The binder, an antibody Fv, covers a surface made mostly of loops on a bacterial pentapeptide repeat-containing protein. A patch of methionine and leucine lies under the heavy chain (HC), with an arginine nearby, while the light chain (LC) meets a more polar stretch. Nothing here has been assayed: all structures and effects on binding are model predictions.

Target: MEKMRLDGANLQRANFSYAIMQLVNLKGADLMLANLEGAHMHAANLQEANLMLANMQKINLLDADLSGANLQGANLSGAILIKAKFDGATWTDGRICAPGSIGKCL

Starting design: VH: QVQLVQSGAEVKKPGASVKVSCKASGFTSTDYFTHWVRQAPGQRLEWMGWIVIELDTTIYDAKFQGRVTITRDTSASTAYMELSSLRSEDTAVYYCARNRIEEMYIYVWGQGTLVTVSS VL: DIVMTQSPDSLAVSLGERATINCKSSQSLLRSSNGKKYLAWYQQKPGQPPKLLIYWGSKRYSGVPDRFSGSGSGTDFTLTISSLQAEDVAVYYCKQTFRLNTFGGGTKVEIK

A model of the two together, with the target as the first chain:
Amino acid sequence: MEKMRLDGANLQRANFSYAIMQLVNLKGADLMLANLEGAHMHAANLQEANLMLANMQKINLLDADLSGANLQGANLSGAILIKAKFDGATWTDGRICAPGSIGKCL
Amino acid sequence: QVQLVQSGAEVKKPGASVKVSCKASGFTSTDYFTHWVRQAPGQRLEWMGWIVIELDTTIYDAKFQGRVTITRDTSASTAYMELSSLRSEDTAVYYCARNRIEEMYIYVWGQGTLVTVSS
Amino acid sequence: DIVMTQSPDSLAVSLGERATINCKSSQSLLRSSNGKKYLAWYQQKPGQPPKLLIYWGSKRYSGVPDRFSGSGSGTDFTLTISSLQAEDVAVYYCKQTFRLNTFGGGTKVEIK
Repeated sequence: MEKMRLDGANLQRANFSYAIMQLVNLKGADLMLANLEGAHMHAANLQEANLMLANMQKINLLDADLSGANLQGANLSGAILIKAKFDGATWTDGRICAPGSIGKCL
Repeated sequence: QVQLVQSGAEVKKPGASVKVSCKASGFTSTDYFTHWVRQAPGQRLEWMGWIVIELDTTIYDAKFQGRVTITRDTSASTAYMELSSLRSEDTAVYYCARNRIEEMYIYVWGQGTLVTVSS
Repeated sequence: DIVMTQSPDSLAVSLGERATINCKSSQSLLRSSNGKKYLAWYQQKPGQPPKLLIYWGSKRYSGVPDRFSGSGSGTDFTLTISSLQAEDVAVYYCKQTFRLNTFGGGTKVEIK
């Protein structure tokens, strides 16, 4: 699945646990309730993705772009967020991440 | 046919807590937002928060953060809303309500529970 | 925080005439990736819980009469009752669900 193009795809409840998904294009994809536990998503494009209620435990999001993504209710326990972009994202608690949210939601 | 049935009316003193129950029946899955919404007499509807019972995941409106706790008992198909440190402004009808997770609109409401806070 | 403002607060309309209710959000409720407007309209009669009328800004819920219609842009929305009936006397609320949930202040509709 590395570098695969899945922009806009309907992937609700999909199981990608521990999947190798570096550089995947998931811009605008619907991943509501997806299982992404332990997935390797280095430099993935998740801009504007719907990640509402997704299991993202232990996910590797190094350098991933989650700008404008909906993370309401997602579980990010143990996630690697280094250099991940969260500008304009809706965070797990429903707040909006400020511009410059790199590696964390400001 | 789906139904939400709430516990009966309550009278409380300032400083107390209240816990309202919402029992669900007729639903064929656990893929719902279960909301709590209140309405003071003559006032607008006010969203308090939701739970996804399957995931035991909650989000609260900022106004109620720290005073509201929404919980569940999956074996009884029941959600609970507890509001602490009550004051007269908390006098309202409290509703539970549901929407399917993917459909982002509430389509079923409980009958409402009047909570009166008076000294 | 998304602020929802309804106008007017109350409205008196003769039977058979058009009622128009406005709702404005402090930010766009349009999600560009799916083209949907995250706004719903509810009807509430005295002593009853609210009842869904319109979702996605313009789609009538099952069983809602044709006289109810919703329209709007990303920030400005309208509920129209094309020919007011006696049973339409109620308070009408808009609600955004783009981020969390916020109800408008309500519009009371009465017969003139």

Numbering runs sequentially along each chain, and residues without an HC or LC label are the target's. At the start, HC F33, HC W50, HC V52, HC L55, HC T57 and HC I101 surround L53, and HC D31 forms a salt bridge with R13. Each round mutates the working design, the best so far, and is compared with it.

For HC F33Q + HC I101L + LC F98S, predicted binding is steady. In CDR-H1, phenylalanine covers M32, M52 and L53, whereas glutamine only grazes M52. The CDR-H3 leucine keeps L33 and L53 but loses M32, and the CDR-L3 serine brushes Q72, where phenylalanine had no stable contact. HC W50 picks up M52, perhaps offsetting the losses. The starting design stays.

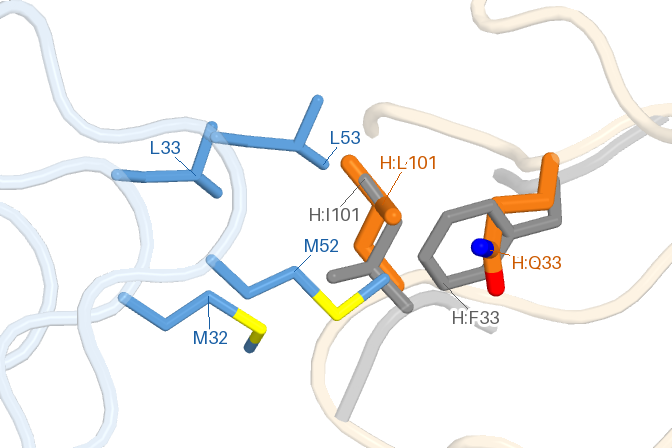
HC I101L and HC F33Q beside M32, L33, M52 and L53, with old side chains gray, new ones orange and target residues blue. The close-ups each come from a single predicted structure, whose polar contacts are dashed; some don't hold up in repeat predictions, and the text doesn't count them.

For this binder, LC R99N is predicted to be binding-neutral. The CDR-L3 arginine lies against T90 and I96. Asparagine keeps I96 and trades T90 for a hydrogen bond to the G94 backbone, while LC S32 gains one to E48. The exchange appears even and is not kept.

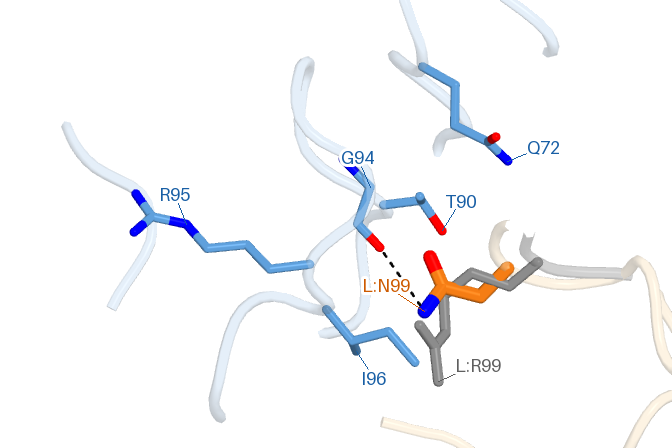
LC R99N among Q72, T90, G94 and I96.

Summary for HC I101V + LC R99K: a large predicted setback. The model cannot place this variant reliably, so its contacts are unknown. Valine shortens a side chain touching M32, L33 and L53, and lysine replaces the flat guanidinium end of an arginine touching T90 and I96. Either could matter.

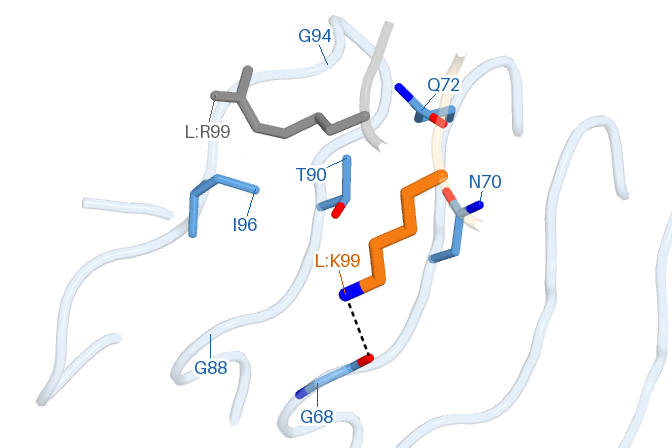
LC R99K with nearby Q72, T90, G94 and I96.

For HC F33N, predicted binding is lower. Asparagine holds none of the ring's contacts with M32, M52 and L53, and HC T57 and HC I59 slip off L53 and D93. New contacts, including a salt bridge from HC E54 to R13, do not compensate. The residue is probably too short and polar for this patch, which even glutamine hardly reached.

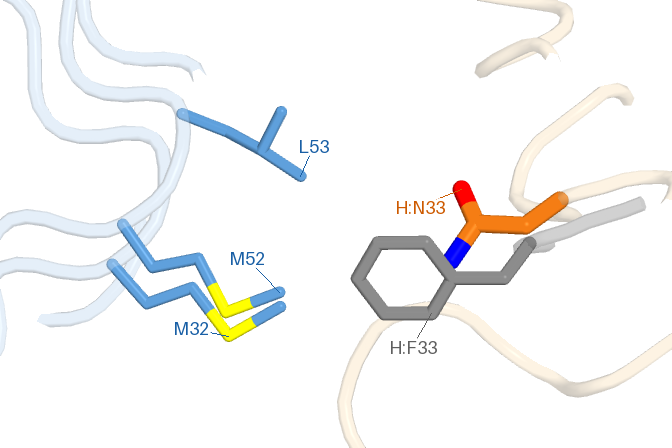
HC F33N facing M32, M52 and L53.

For this binder, HC I101K is predicted to hinder binding severely, and no dependable pose emerges. Isoleucine sits against M32, L33 and L53, so lysine would likely have to shed water from its charge among hydrocarbon groups that offer nothing in return.

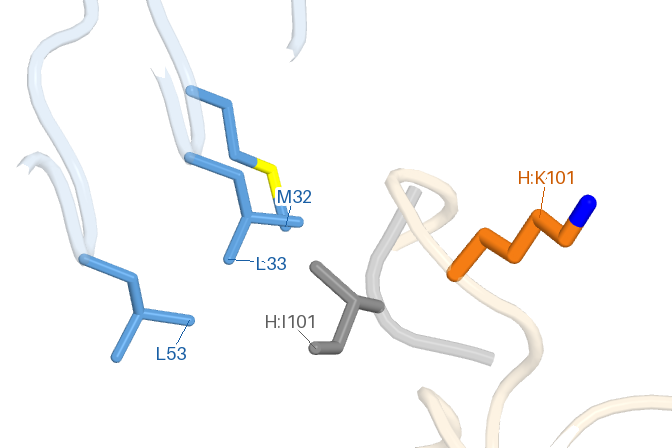
HC I101K near M32, L33 and L53.

Summary for HC D31R + LC L100I: a predicted setback. In CDR-H1, the salt bridge to R13 gives way to contact between like charges, although HC E54 now pairs with R13 and LC R99 hydrogen-bonds to T90. In CDR-L3, isoleucine skims M52 and Q72 much as leucine skimmed Q72 and G94. Repulsion is the likelier cause, though it is not tested alone.

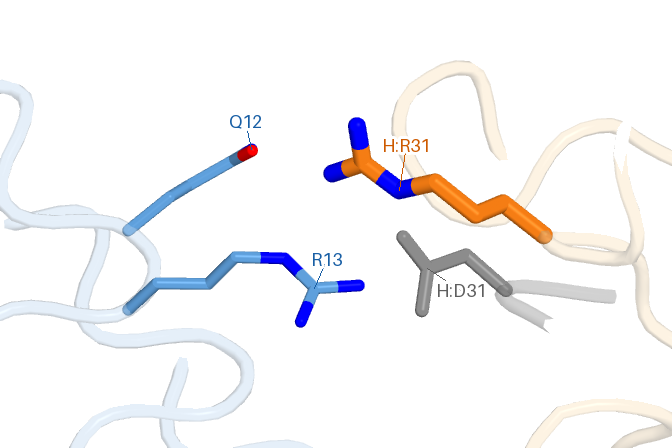
HC D31R next to Q12 and R13.

For HC I101V + LC L100K, predicted binding is much higher. Valine retains M32 and L53 while releasing L33. Lysine turns leucine's marginal contacts into a backbone hydrogen bond with Q72 and packing against G94, which LC R99 now also reaches. A better-seated CDR-L3 is a plausible explanation, but neither mutation is isolated. Valine is evidently acceptable in this setting, casting suspicion on LC R99K in the earlier pairing. Both mutations enter the working design.

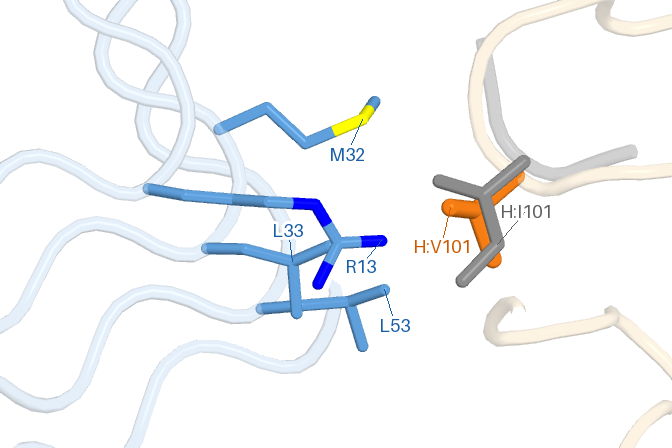
HC I101V with R13, M32, L33 and L53.

For this binder, LC F98G is predicted to hinder binding greatly. Phenylalanine only brushes Q72 and glycine only brushes N70, so the direct contacts explain little. Next door, however, LC K100 loses Q72 and G94, and LC R99 leaves G94 while taking over the backbone bond to Q72. Since serine was tolerated in the first round's combination, glycine's flexibility may be what unsettles the loop.

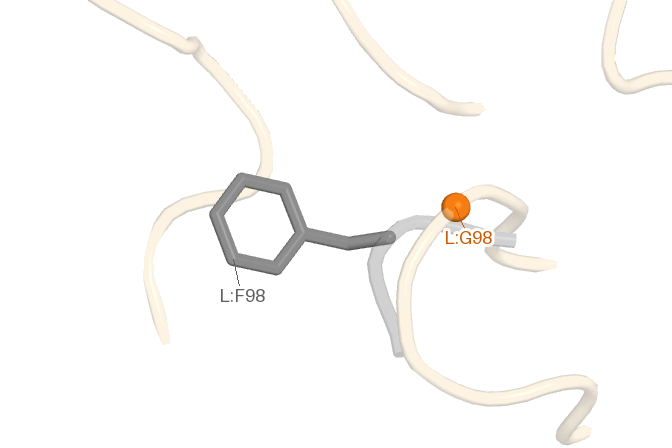
LC F98G, with the old binder laid onto the new pose and no target residue close enough to draw.

Summary for HC L55F + HC E102Y + LC R99L: a major predicted setback, with the binding mode left uncertain. The mutations enlarge a CDR-H2 contact with L53, remove a salt bridge that CDR-H3 now makes with R13, and strip the polar end from the residue against T90, G94 and I96. Their shares of the loss cannot be separated.

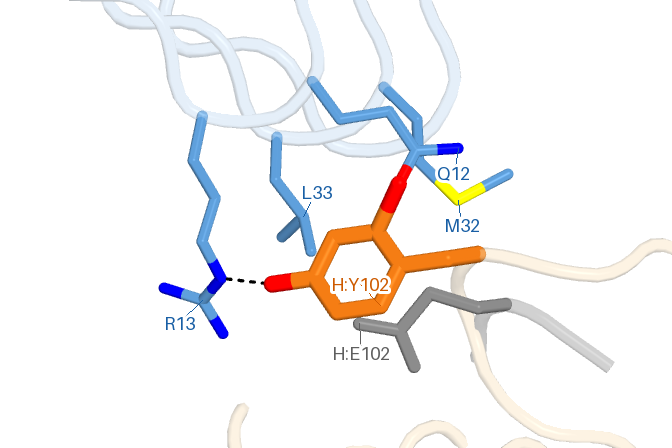
HC E102Y near Q12, R13, M32 and L33.

For HC W50F, predicted binding is far lower, and the model finds no convincing placement. This CDR-H2 tryptophan rests against L53. Phenylalanine is also aromatic, so the loss suggests a need for the larger indole, either to cover L53 or to brace neighbouring binder loops.

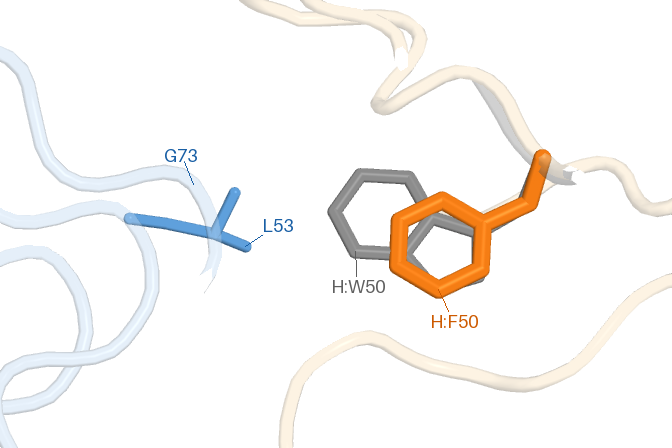
HC W50F beside L53 and G73, with the variant laid onto the earlier design's pose.

For this binder, HC F33G is predicted to hinder binding sharply. Removing the ring forfeits M52 and L53, and the pose shifts: HC W50 and HC T57 leave L53, and HC D31 leaves R13. HC E54 finds R13 and HC E102 finds L33, without rescuing the design. As with asparagine, lost bulk seems to disturb the surrounding contacts too.

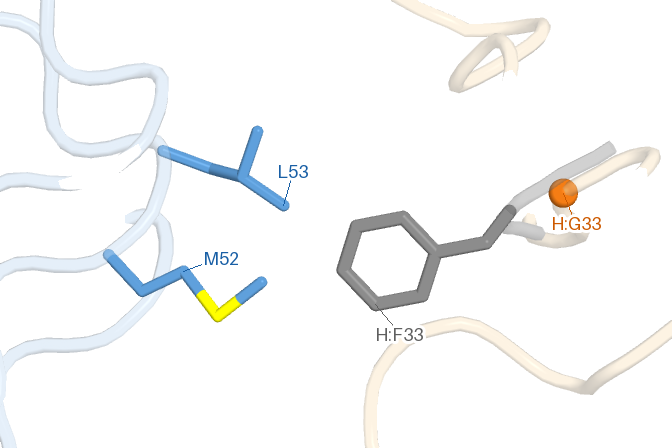
HC F33G opposite M52 and L53.

Summary for LC R99T: a predicted improvement. Where arginine lay across T90, G94 and I96, threonine hydrogen-bonds to the G94 backbone and keeps I96. LC R31 in CDR-L1 gains N70 and a hydrogen bond to T90, and HC D31 gains L33. The compact side chain may make room for LC R31. Asparagine made the same G94 bond without benefit in the starting design, so that bond alone is probably not the reason. Threonine joins the working design.

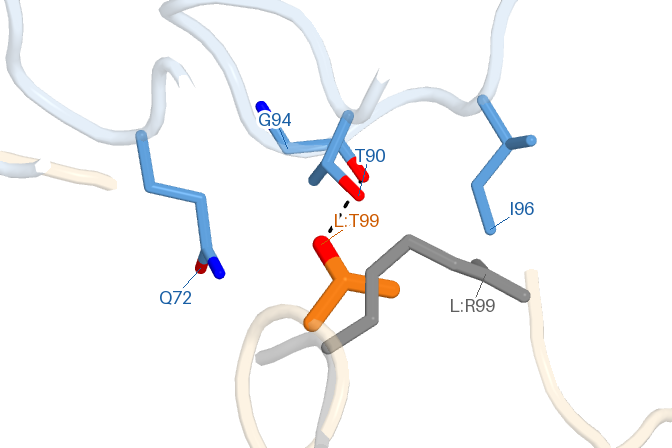
LC R99T among Q72, T90, G94 and I96.

For HC I59V + LC R31V + LC K100E, predicted binding is much lower, with no trustworthy structure to inspect. The mutations shorten the CDR-H2 side chain against Q72 and D93, remove the arginine serving N70 and T90, and reverse a charge beside Q72 and G94. Glutamate could be repelled by D93, but any of these might be responsible.

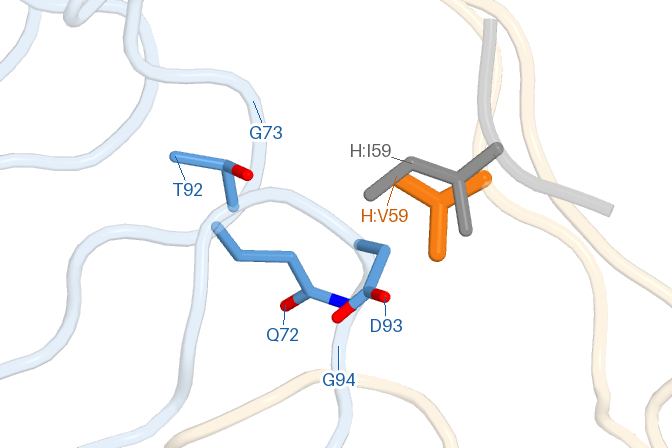
HC I59V near Q72, G73, D93 and G94.

For this binder, HC I59E + LC F98G is predicted to hinder binding heavily, and the pose is unresolved. Glutamate brings a negative charge to a position touching Q72 and the acidic D93. LC F98, which by now has a backbone hydrogen bond to Q72 and contacts I96, loses its ring. That glycine was already damaging alone, so the glutamate's own cost is unknown.

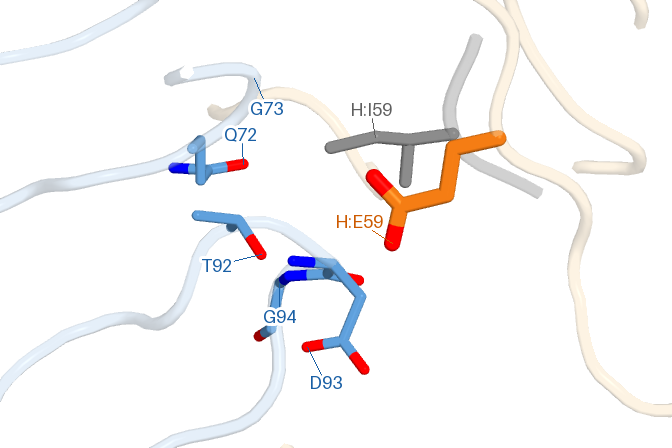
HC I59E near Q72 and D93, with the variant laid onto the earlier design's pose.

Summary for HC I59L + LC T99G: a predicted setback. Leucine keeps D93 but drops Q72. Glycine gives up the G94 hydrogen bond and the I96 contact, merely skimming Q72 and T90, and HC D31 loses L33. Both sites thin out, so either may contribute.

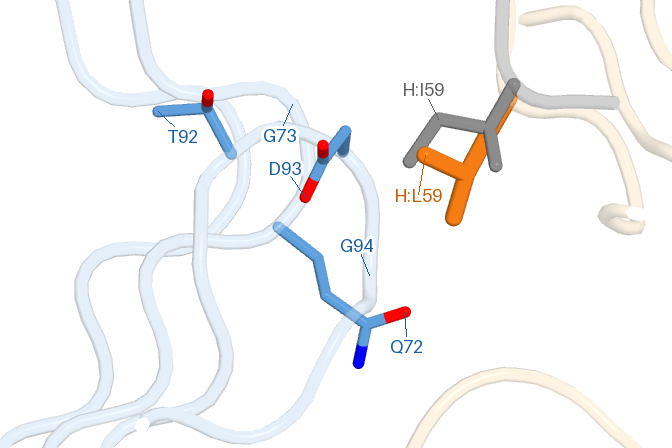
HC I59L beside Q72, G73 and D93.

For HC D31E + HC T57I + LC S33R, predicted binding is higher. Glutamate preserves the R13 salt bridge and L33 contact, and HC T30 adds a hydrogen bond to R13. In CDR-H2, isoleucine meets L53 and G73 as threonine did, with a more hydrophobic surface, while HC L55 recedes from L53. In CDR-L1, serine touched E48 and hydrogen-bonded to its backbone; arginine instead stretches along G28, E48, A49 and N50 and forms a salt bridge with D30. That reach into an acidic area is the most visible change, but credit belongs to the set, which is carried forward.

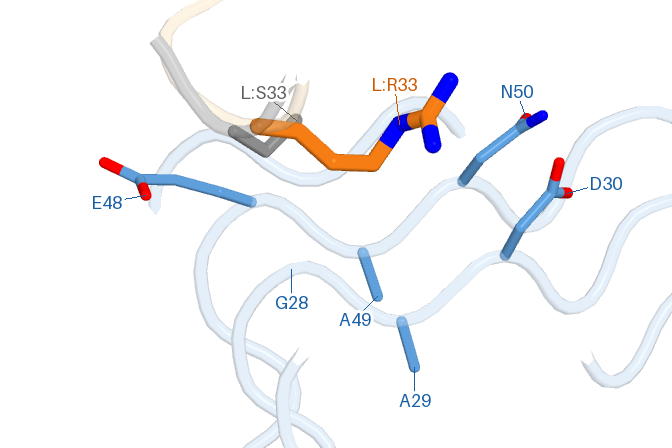
LC S33R with G28, D30, E48, A49 and N50.

For this binder, HC L55I + HC I57K + LC F98P is predicted to hinder binding drastically, leaving no credible pose. HC L55 has only faint contact with L33 and L53. Lysine puts a charge where isoleucine meets L53 and G73, and proline constrains a backbone that bonds to Q72 while removing the ring against I96. The last two look the more disruptive, though neither is isolated.

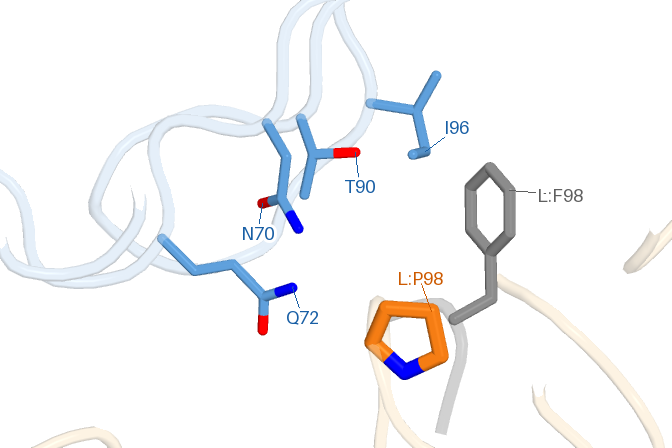
LC F98P near N70, Q72, T90 and I96, with the variant laid onto the earlier design's pose.

The best design overall carries HC D31E + HC T57I + HC I101V + LC S33R + LC R99T + LC L100K. It is predicted to bind far better than the start, and its interface is modelled with confidence.

Final design: VH: QVQLVQSGAEVKKPGASVKVSCKASGFTSTEYFTHWVRQAPGQRLEWMGWIVIELDITIYDAKFQGRVTITRDTSASTAYMELSSLRSEDTAVYYCARNRVEEMYIYVWGQGTLVTVSS VL: DIVMTQSPDSLAVSLGERATINCKSSQSLLRSRNGKKYLAWYQQKPGQPPKLLIYWGSKRYSGVPDRFSGSGSGTDFTLTISSLQAEDVAVYYCKQTFTKNTFGGGTKVEIK

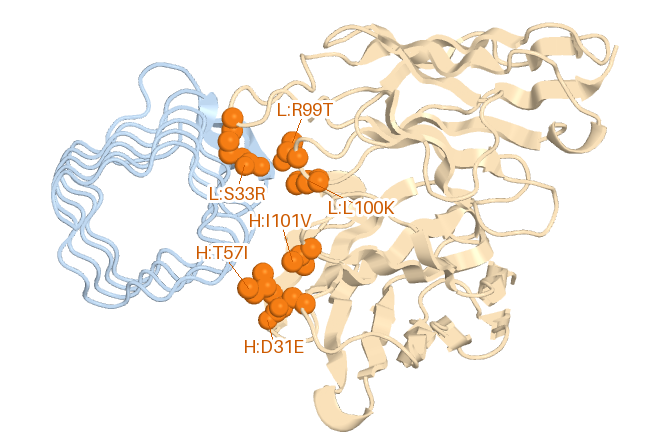
The whole final complex, with the target pale blue, the binder pale orange and side chains that differ from the start as orange spheres.

On this target, the predictions favor hydrophobic cover over M32, M52 and L53: large aromatics at HC 33 and HC 50, with aliphatic side chains at HC 52, HC 57 and HC 101. Around that patch they favor complementary charge, with acids at HC 31 and HC 102 for R13 and arginine at LC 33 for D30. Along N70, Q72 and T90 through I96, the preferred arrangement is HC I59, LC R31 and a CDR-L3 presenting phenylalanine, threonine and lysine at 98 to 100. Of these, the aromatics and the threonine have support from single mutations, while most other preferences rest on combinations or modelled contacts.

The predictions argue against shrinking HC W50, putting asparagine or glycine at HC 33, placing lysine at HC 101 and introducing glycine at LC 98. With less certainty, they also discourage positive charge facing R13 or L53 and added acids near D93.